# Mutating a nanobody against an Aha1-like protein

The target is the Activator of Hsp90 ATPase homologue 1/2-like C-terminal domain-containing protein from Actinomycetes.

Target sequence: MSTDVRLEHGPEGPVLHFTRRYPHSVERVWAALTEPERMSRWFPCEVEADLRVGGLITFRFGADDVDTAEITELDPPRVLAFTWGGEHLRWTVTPDGDGCVLRLENPVADPGWTANTAAGWDRCLHALAADLDGEELPDRTGPDEALTAHYREVLGPHPLPSPPGRG

Starting nanobody, numbered sequentially like the target: QVQLVESGGGLVQPRGSLRLSCAASGFSPRAYRLSWYRQAPGKEREMVSTIYTEDGSTNYSDSVKGRFTISRDNAKNTVYLHMNSLKPEDTAVYYCNARRLFDDPWGQGTQVTVSS

Computed backbone of the complex, before any changes:
């Protein structure tokens, strides 16, 4: 399953835009997106969260491998935004017929990591879809170098130089 | 693509000092949790020190607290481990590691040997 991913080049740097259409209700997708025990199923880590503006999300990759994010916007069942590693991520869920559209905006603090970020969210969103469909979750250990290479090719902001001899 | 290369290992006398470097290409240290791990022969890999992404705070294993310092230099894309008061028990291969989502790149490691 491909994720619809677009790279925007803005005045403050690149922004990744992810879009996924689901046959599931807004409420069902919102619960999967925001409830900590649900997030732990599609993130590559255990997640704890204090769901309120100013609350912390804790990402536990291991006993000594923990990071945190701070919630900046929470408008159930439509909007969740938080800061993580100096990036302000914004998730939205909007109705679309009997289903919904999930969107993620991820401003990229390090343009050299853009493909890795895209591959990482692609894998999370694939796991989210599997969780919503009641399917076996995919293997989420380690990086996916082939997927990262795919995104490096598709999202590259720097085209190759023109062939020699153009005046 | 993200690559991590450790350097600065070597043979050192007890109570000596050493600075390890981890040169990064393809990432900004600010966006990633950065850690040093070590592995002695026949032992499991263990965390030595971490510098966190959100606030730049640091953490150390009990065995190195007060002796080791982790830092980063964003202009050089380099993470350091400053090791003081070295002991034979610090002998290990030292690895640099970064974390973001599924990506946890590791360097090839640099050997530190503290003579007994």
């Amino acid at each position: 399953m491909s994720t619809d991913v677009r790279l925007e080049h803005g005045p403050e740097g690149p922004v990744l835009h992810f879009t996924r259409r689901y046959p599931h209700s807004v409420e069902r997708v919102w619960a999967a997106l925001t409830e900590p025990e649900r997030m732990s199923r599609w993130f590559p880590c255990e997640v704890e969260a204090d769901l309120r503006v100013g609350g912390l999300i804790t990402f536990r990759f291991g006993a000594d491998d923990v990071d945190t994010a701070e919630i900046t916007e929470l408008d159930p069942p439509r909007v969740l935004a938080f800061t993580w590693g100096g990036e302000h991520l914004r998730w939205t869920v909007t109705p679309d017929g009997d289903g919904c559209v999930l969107r993620l905006e991820n401003p990229v603090a390090d343009p050299g990591w853009t493909a890795n970020t895209a591959a990482g969210w692609d894998r999370c969103l694939h796991a989210l879809a599997a969780d919503l469909d009641g399917e076996e979750l995919p293997d989420r250990t380690g990086p996916d170098e082939a997927l990262t290479a795919h995104y490096r090719e598709v999202l590259g902001p720097h085209p190759l130089p023109s062939p020699p001899g153009r005046g | 693509q993200v690559q991590l290369v450790e350097s600065g290992g070597g043979l050192v006398q007890p109570r000596g000092s050493l600075r390890l470097s981890c040169a990064a290409s393809g990432f900004s240290p600010r966006a990633y949790r950065l850690s040093w791990y070590r592995q002695a022969p026949g032992k499991e890999r263990e965390m030595v020190s971490t510098i966190y992404t959100e606030d730049g705070s640091t953490n150390y294993s009990d065995s190195v607290k007060g002796r080791f310092t982790i830092s980063r230099d964003n202009a050089k894309n380099t993470v350091y481990l400053h090791m003081n008061s070295l002991k034979p028990e610090d002998t290990a291969v030292y690895y640099c590691n970064a974390r973001r989502l599924f990506d946890d790149p590791w360097g090839q490691g640099t050997q530190v040997t503290v003579s007994s």

All structures and all gains or losses in binding are computed, not measured.

## Y32V

Is Y32V a good idea or a bad idea for binding?

Prediction: a bad idea; binding drops. The nanobody's Tyr32, in CDR1, rests against Trp113 on a target helix. With valine, no reliable pose emerges, perhaps because this short, nonpolar side chain offers neither a ring nor a hydroxyl. The starting design remains the running best.

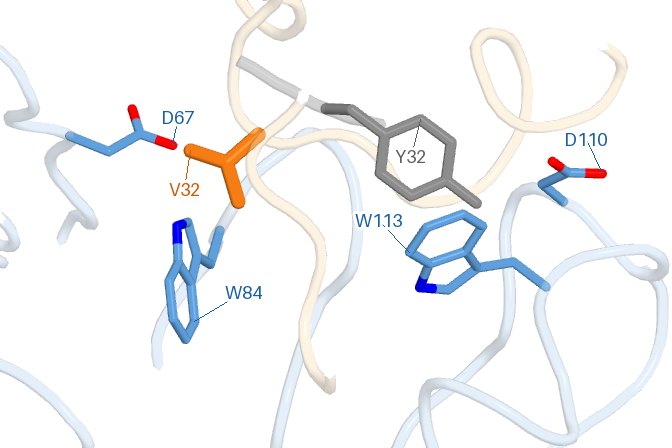
Y32V overlaid on the earlier pose near target Asp110 and Trp113, with the old side chain gray, the new orange and target residues blue. The close-ups each come from a single predicted structure, whose polar contacts are dashed; a bond that most other predictions lack is treated as absent in the text.

## Y32H and L101E

How does predicted affinity change with Y32H and L101E?

Prediction: it falls sharply, and the variant cannot be placed with confidence. Histidine replaces the ring against target Trp113, while glutamate replaces a CDR3 leucine nestled among target Phe43, Pro44, Trp84, Gly120, Trp121 and Cys124. Burying charge in that hydrophobic pocket is probably costly, though either mutation could contribute.

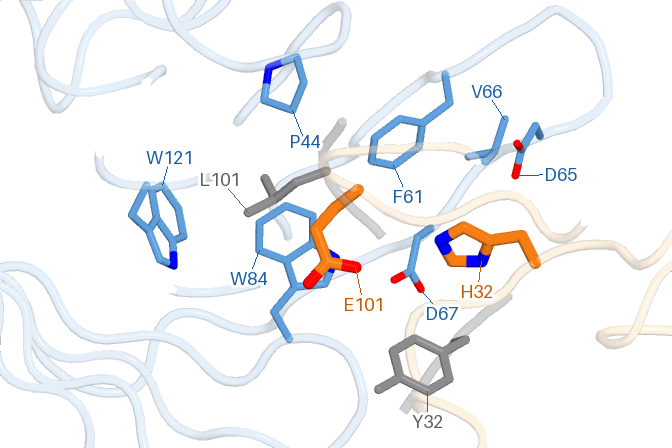
L101E and Y32H, with target Pro44, Trp84 and Trp121.

## S28K and R33Y

Are S28K and R33Y favourable or unfavourable for binding?

Prediction: strongly unfavourable, with no dependable pose. In CDR1, Ser28 hydrogen-bonds through its backbone to target Asp110, and Arg33 forms a salt bridge with target Asp65. Lysine could keep a backbone bond, but tyrosine cannot supply the charge, making R33Y the likelier culprit.

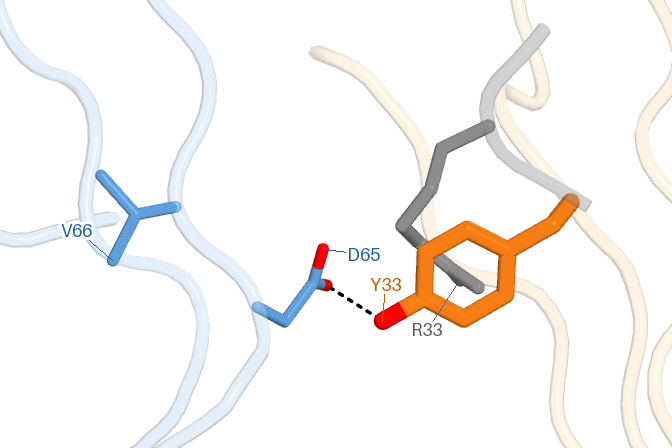
R33Y, with target Asp65 and Val66.

## A31R

Is binding lost with A31R?

Prediction: no, it is gained. Ala31 in CDR1 only grazes target Gly85, whereas arginine reaches Ala109 and Asp110 on a target loop. Its length, and its positive charge beside an acid, plausibly help. The gain comes even though CDR2's Tyr52 stops packing on target Val66 and Glu54 loses its hydrogen bond to the target's Gly85 backbone. This variant becomes the running best.

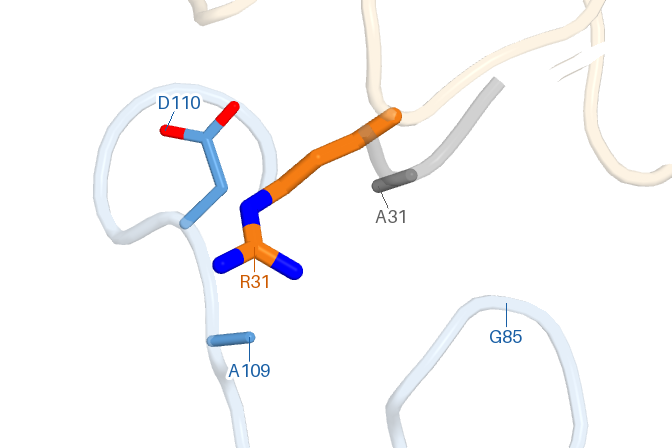
A31R, with target Gly85, Ala109 and Asp110.

## Y32S, Y52R and R100H

Are Y32S, Y52R and R100H a good idea or a bad idea?

Prediction: neither, really; binding holds about steady. Ser32 trades tyrosine's contacts with target Asp110 and Trp113 for a hydrogen bond to Trp113. Arg52 loses tyrosine's bonds to the target backbone at Asp64 and Val66. In CDR3, His100 hydrogen-bonds to target Glu87 and packs on it and Trp113, replacing arginine's salt bridge to Glu87 and bond to the Trp84 backbone. The pose shifts, and gains may offset losses. The running best is unchanged.

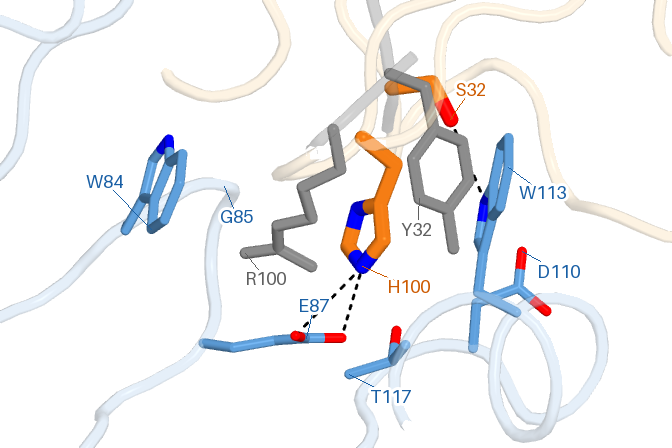
R100H and Y32S, with target Glu87, Asp110 and Trp113.

## R31V and T50D

What happens to predicted affinity with R31V and T50D?

Prediction: it falls steeply, leaving the pose uncertain. Valine lacks the reach that takes Arg31 to target Ala109 and Asp110. Thr50 in CDR2 has no lasting target contact, but aspartate adds negative charge to a nanobody facing an acidic surface. Either could be responsible.

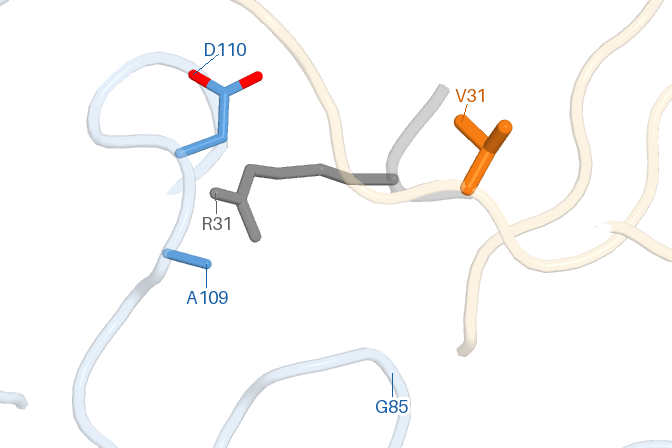
R31V, with target Gly85, Ala109 and Asp110.

## Y32R and R100H

Do Y32R and R100H favour or disfavour binding?

Prediction: they disfavour it. Arg32 keeps tyrosine's packing on target Trp113 and forms salt bridges with target Glu87 and Asp110. His100 packs on target Trp113 and Thr117, without Arg100's bonds to Glu87 and Trp84. The contacts do not clearly explain the decline; extra salt bridges are no guarantee of improvement.

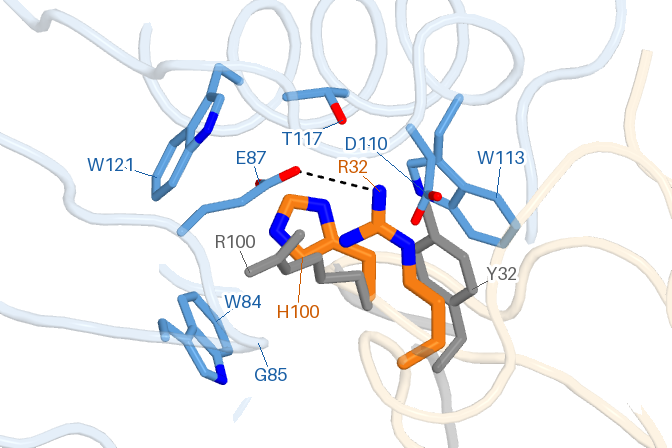
R100H and Y32R, with target Glu87, Asp110, Trp113 and Thr117.

## R31F and Y52I

Does binding suffer with R31F and Y52I?

Prediction: yes, severely, and no trustworthy pose is found. Phenylalanine removes the positive charge beside target Asp110, and isoleucine cannot make Tyr52's hydrogen bonds to the target backbone at Asp64 and Val66. Both put hydrophobic groups at polar sites, a plausible shared problem.

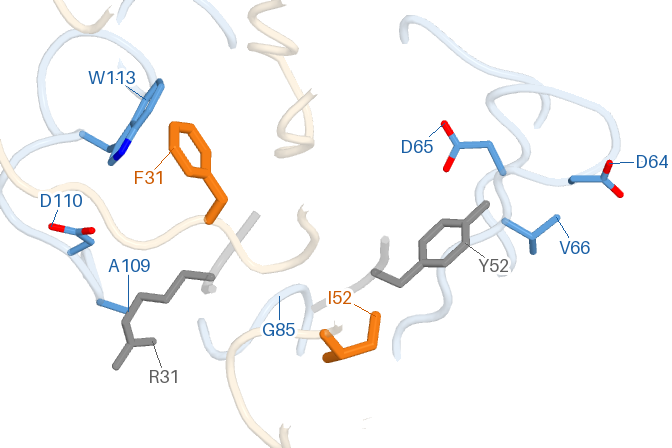
R31F and Y52I, with target Asp64, Val66, Ala109 and Asp110.

## R100I and F102W

Is combining R100I with F102W a good idea or a bad one?

Prediction: a bad one; binding drops sharply. Ile100 packs on target Trp113 but forfeits arginine's bonds to Glu87 and Trp84. Next to it in CDR3, Trp102 reaches target Trp84, Thr117 and Trp121, giving up phenylalanine's contacts with Arg123 and Arg140. The pose shifts, pulling the nanobody's Leu101 off target Phe43 and Pro44, and its Tyr32 off Trp113. Lost polar pairing, added bulk or both may be responsible.

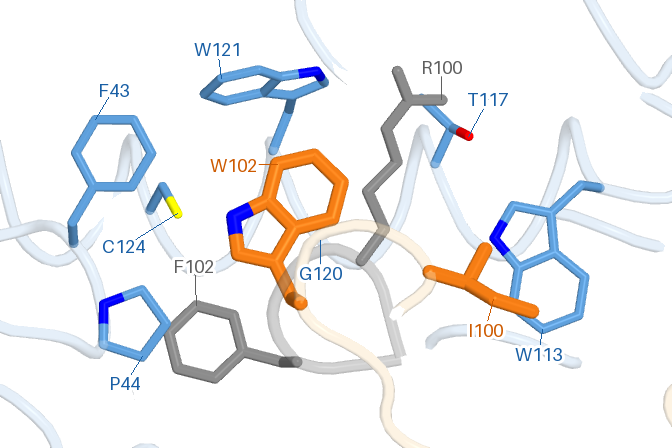
F102W and R100I, with target Pro44, Trp113, Thr117 and Trp121.

## Y32S, T53S and R100H

How does predicted affinity respond to Y32S, T53S and R100H?

Prediction: it rises. Ser32 again exchanges tyrosine's contacts for a hydrogen bond to target Trp113. His100 replaces arginine's bonds with a hydrogen bond to target Glu87 and packing on Trp113. Position 53 in CDR2 makes no stable contact before or after.

The pose shifts: the nanobody's Phe102 gains target Phe43 and Trp84 as Leu101 withdraws from Phe43, Pro44 and Gly120, and its Arg33 gains a salt bridge with target Asp67. The earlier Y32S, Y52R and R100H variant rearranges similarly without a gain, so keeping Tyr52 or adding Ser53 may make the difference. All three mutations enter the running best.

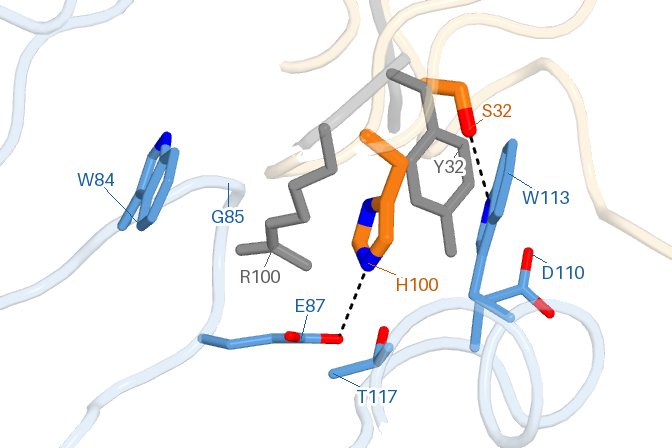
R100H and Y32S, with target Trp84, Glu87 and Trp113.

## A98W

Is A98W favourable or unfavourable for binding?

Prediction: highly unfavourable. Ala98 in CDR3 just brushes target Trp113, and tryptophan packs against it. However, the nanobody loses Ser32's bond to Trp113, Arg33's bond to the target's Val66 backbone and Gln1's contact with target Arg152. The large ring probably crowds its neighbours.

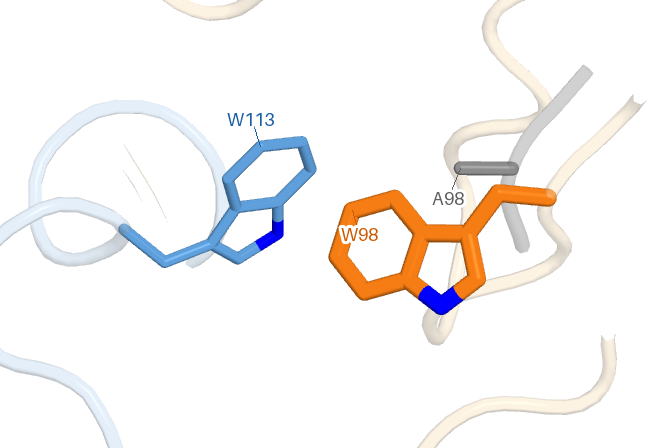
A98W, with target Trp113.

## G26E, R99Q and F102Y

Is binding lost with G26E, R99Q and F102Y?

Prediction: yes, it declines steeply, with no convincing pose. Glutamate replaces a flexible CDR1 glycine that skims target Gly112. Arg99 in CDR3 packs on target Phe61 and forms a salt bridge with Asp65, which glutamine cannot do. Tyr102 adds a hydroxyl to the ring occupying the hydrophobic pocket. Each is a plausible liability, and none is isolated.

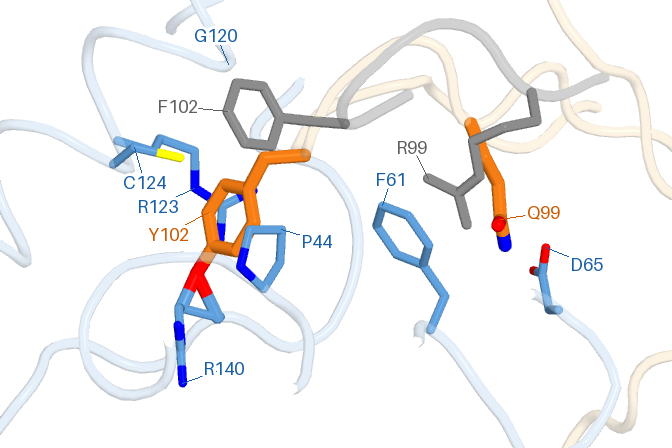
F102Y and R99Q, with target Pro44, Phe61, Asp65 and Cys124.

## L34M and D104N

Are L34M and D104N a good idea or a bad idea?

Prediction: a good idea; affinity rises. Asp104 in CDR3 lies near target Asp65, negative beside negative, whereas neutral asparagine makes only light contact. Neither leucine nor methionine at CDR1 position 34 steadily touches the target. Relieved repulsion is the natural inference, though methionine may contribute indirectly. The nanobody's Arg33 loses its bond to the target's Val66 backbone. Both mutations join the running best.

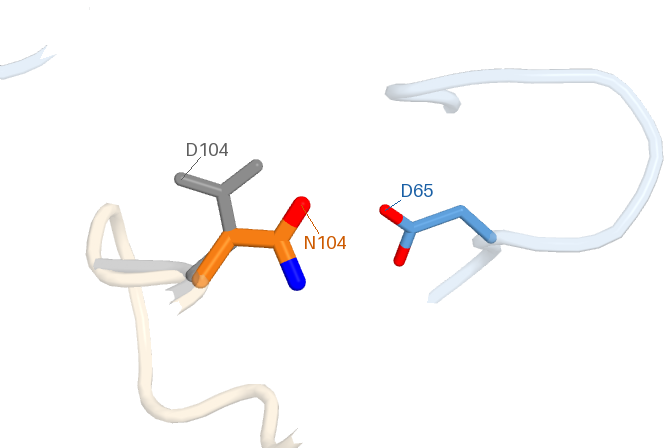
D104N, with target Asp65.

## S32Y

What does S32Y do to predicted affinity?

Prediction: it falls. The restored tyrosine hydrogen-bonds to and packs on both Asp110 and Trp113 of the target, where serine only bonds to Trp113. The nanobody's Arg31 swaps packing on Asp110 for a salt bridge. These richer contacts do not explain the loss, but the single mutation shows that serine is preferred in this background.

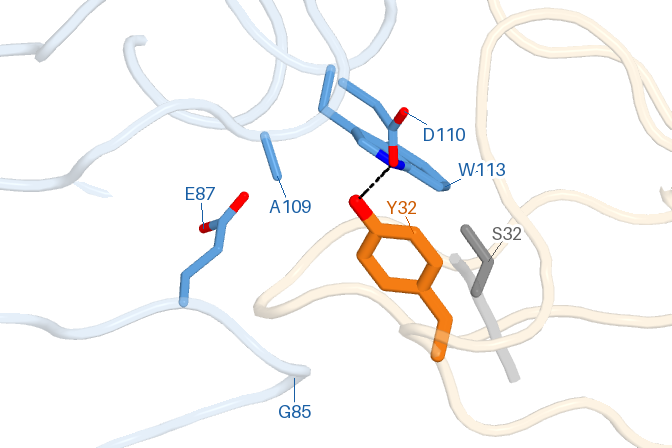
S32Y, with target Asp110 and Trp113.

## F27I and S32P

Are F27I and S32P favourable or unfavourable?

Prediction: unfavourable. Both CDR1 replacements pack on target Trp113, but Ile27 lacks phenylalanine's aromatic face and Pro32 loses serine's hydrogen bond. The nanobody's Arg31 also stops packing on target Asp110. Proline may distort the loop, although the two effects cannot be separated.

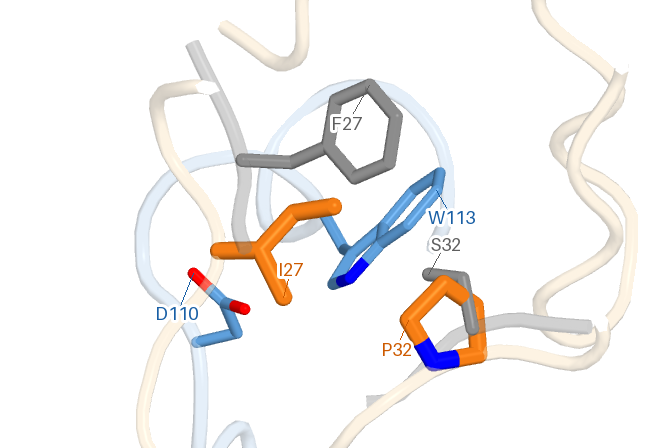
F27I and S32P, with target Asp110 and Trp113.

## G26L, L101D and D103P

Does binding suffer with G26L, L101D and D103P?

Prediction: yes, greatly, and the pose is unresolved. Leucine adds bulk near target Gly112. Aspartate puts charge where Leu101 packs on target Trp84. Proline replaces CDR3's Asp103, which packs on target Trp113 and Asn116 and hydrogen-bonds to the latter. Both variants with an acid at 101 fare poorly, though neither tests it alone.

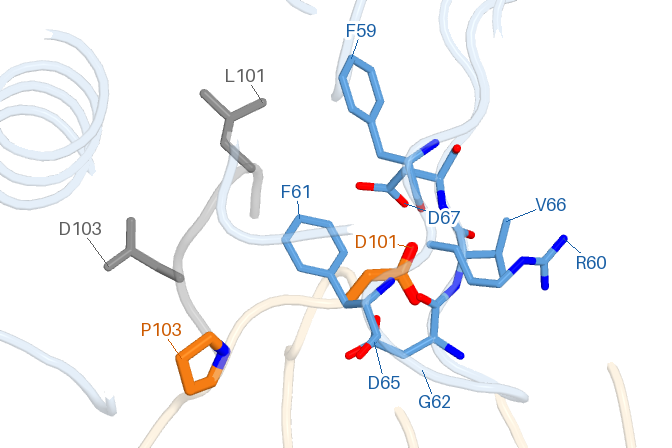
L101D and D103P overlaid on the earlier pose, with target Phe61, Asp65 and Asp67.

## What this target wants

The overall best carries A31R, Y32S, L34M, T53S, R100H and D104N. It is predicted to bind far better than the start, with a confidently modelled interface.

Final sequence: QVQLVESGGGLVQPRGSLRLSCAASGFSPRRSRMSWYRQAPGKEREMVSTIYSEDGSTNYSDSVKGRFTISRDNAKNTVYLHMNSLKPEDTAVYYCNARHLFDNPWGQGTQVTVSS

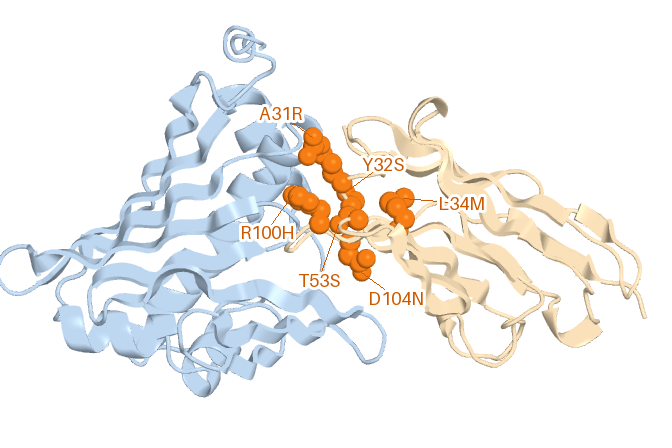
The final complex, with the target pale blue, the nanobody pale orange and mutated side chains as orange spheres.

The predictions favour hydrophobic CDR3 residues at the target's pocket: Phe102 against Phe43, Pro44, Trp84, Gly120, Trp121 and Cys124, with Leu101 on Trp84. Target Trp113 is the other hub, contacted by the nanobody's Val2, Phe27, His100, Asp103 and Pro105, and hydrogen-bonded by a small serine at 32.

The target's acidic residues appear to suit positive or polar partners: Arg31 at Asp110, Arg33 at Asp65 and Asp67, Arg99 at Asp65, His100 at Glu87, and neutral Asn104 near Asp65.

The predictions argue against bulk at nanobody position 98 and, less certainly because the mutations come in combinations, against acids at 101, larger rings at 102, replacing Gly26, or removing the arginines at 31, 33 and 99. They also caution against choosing a side chain simply because it touches more of the target.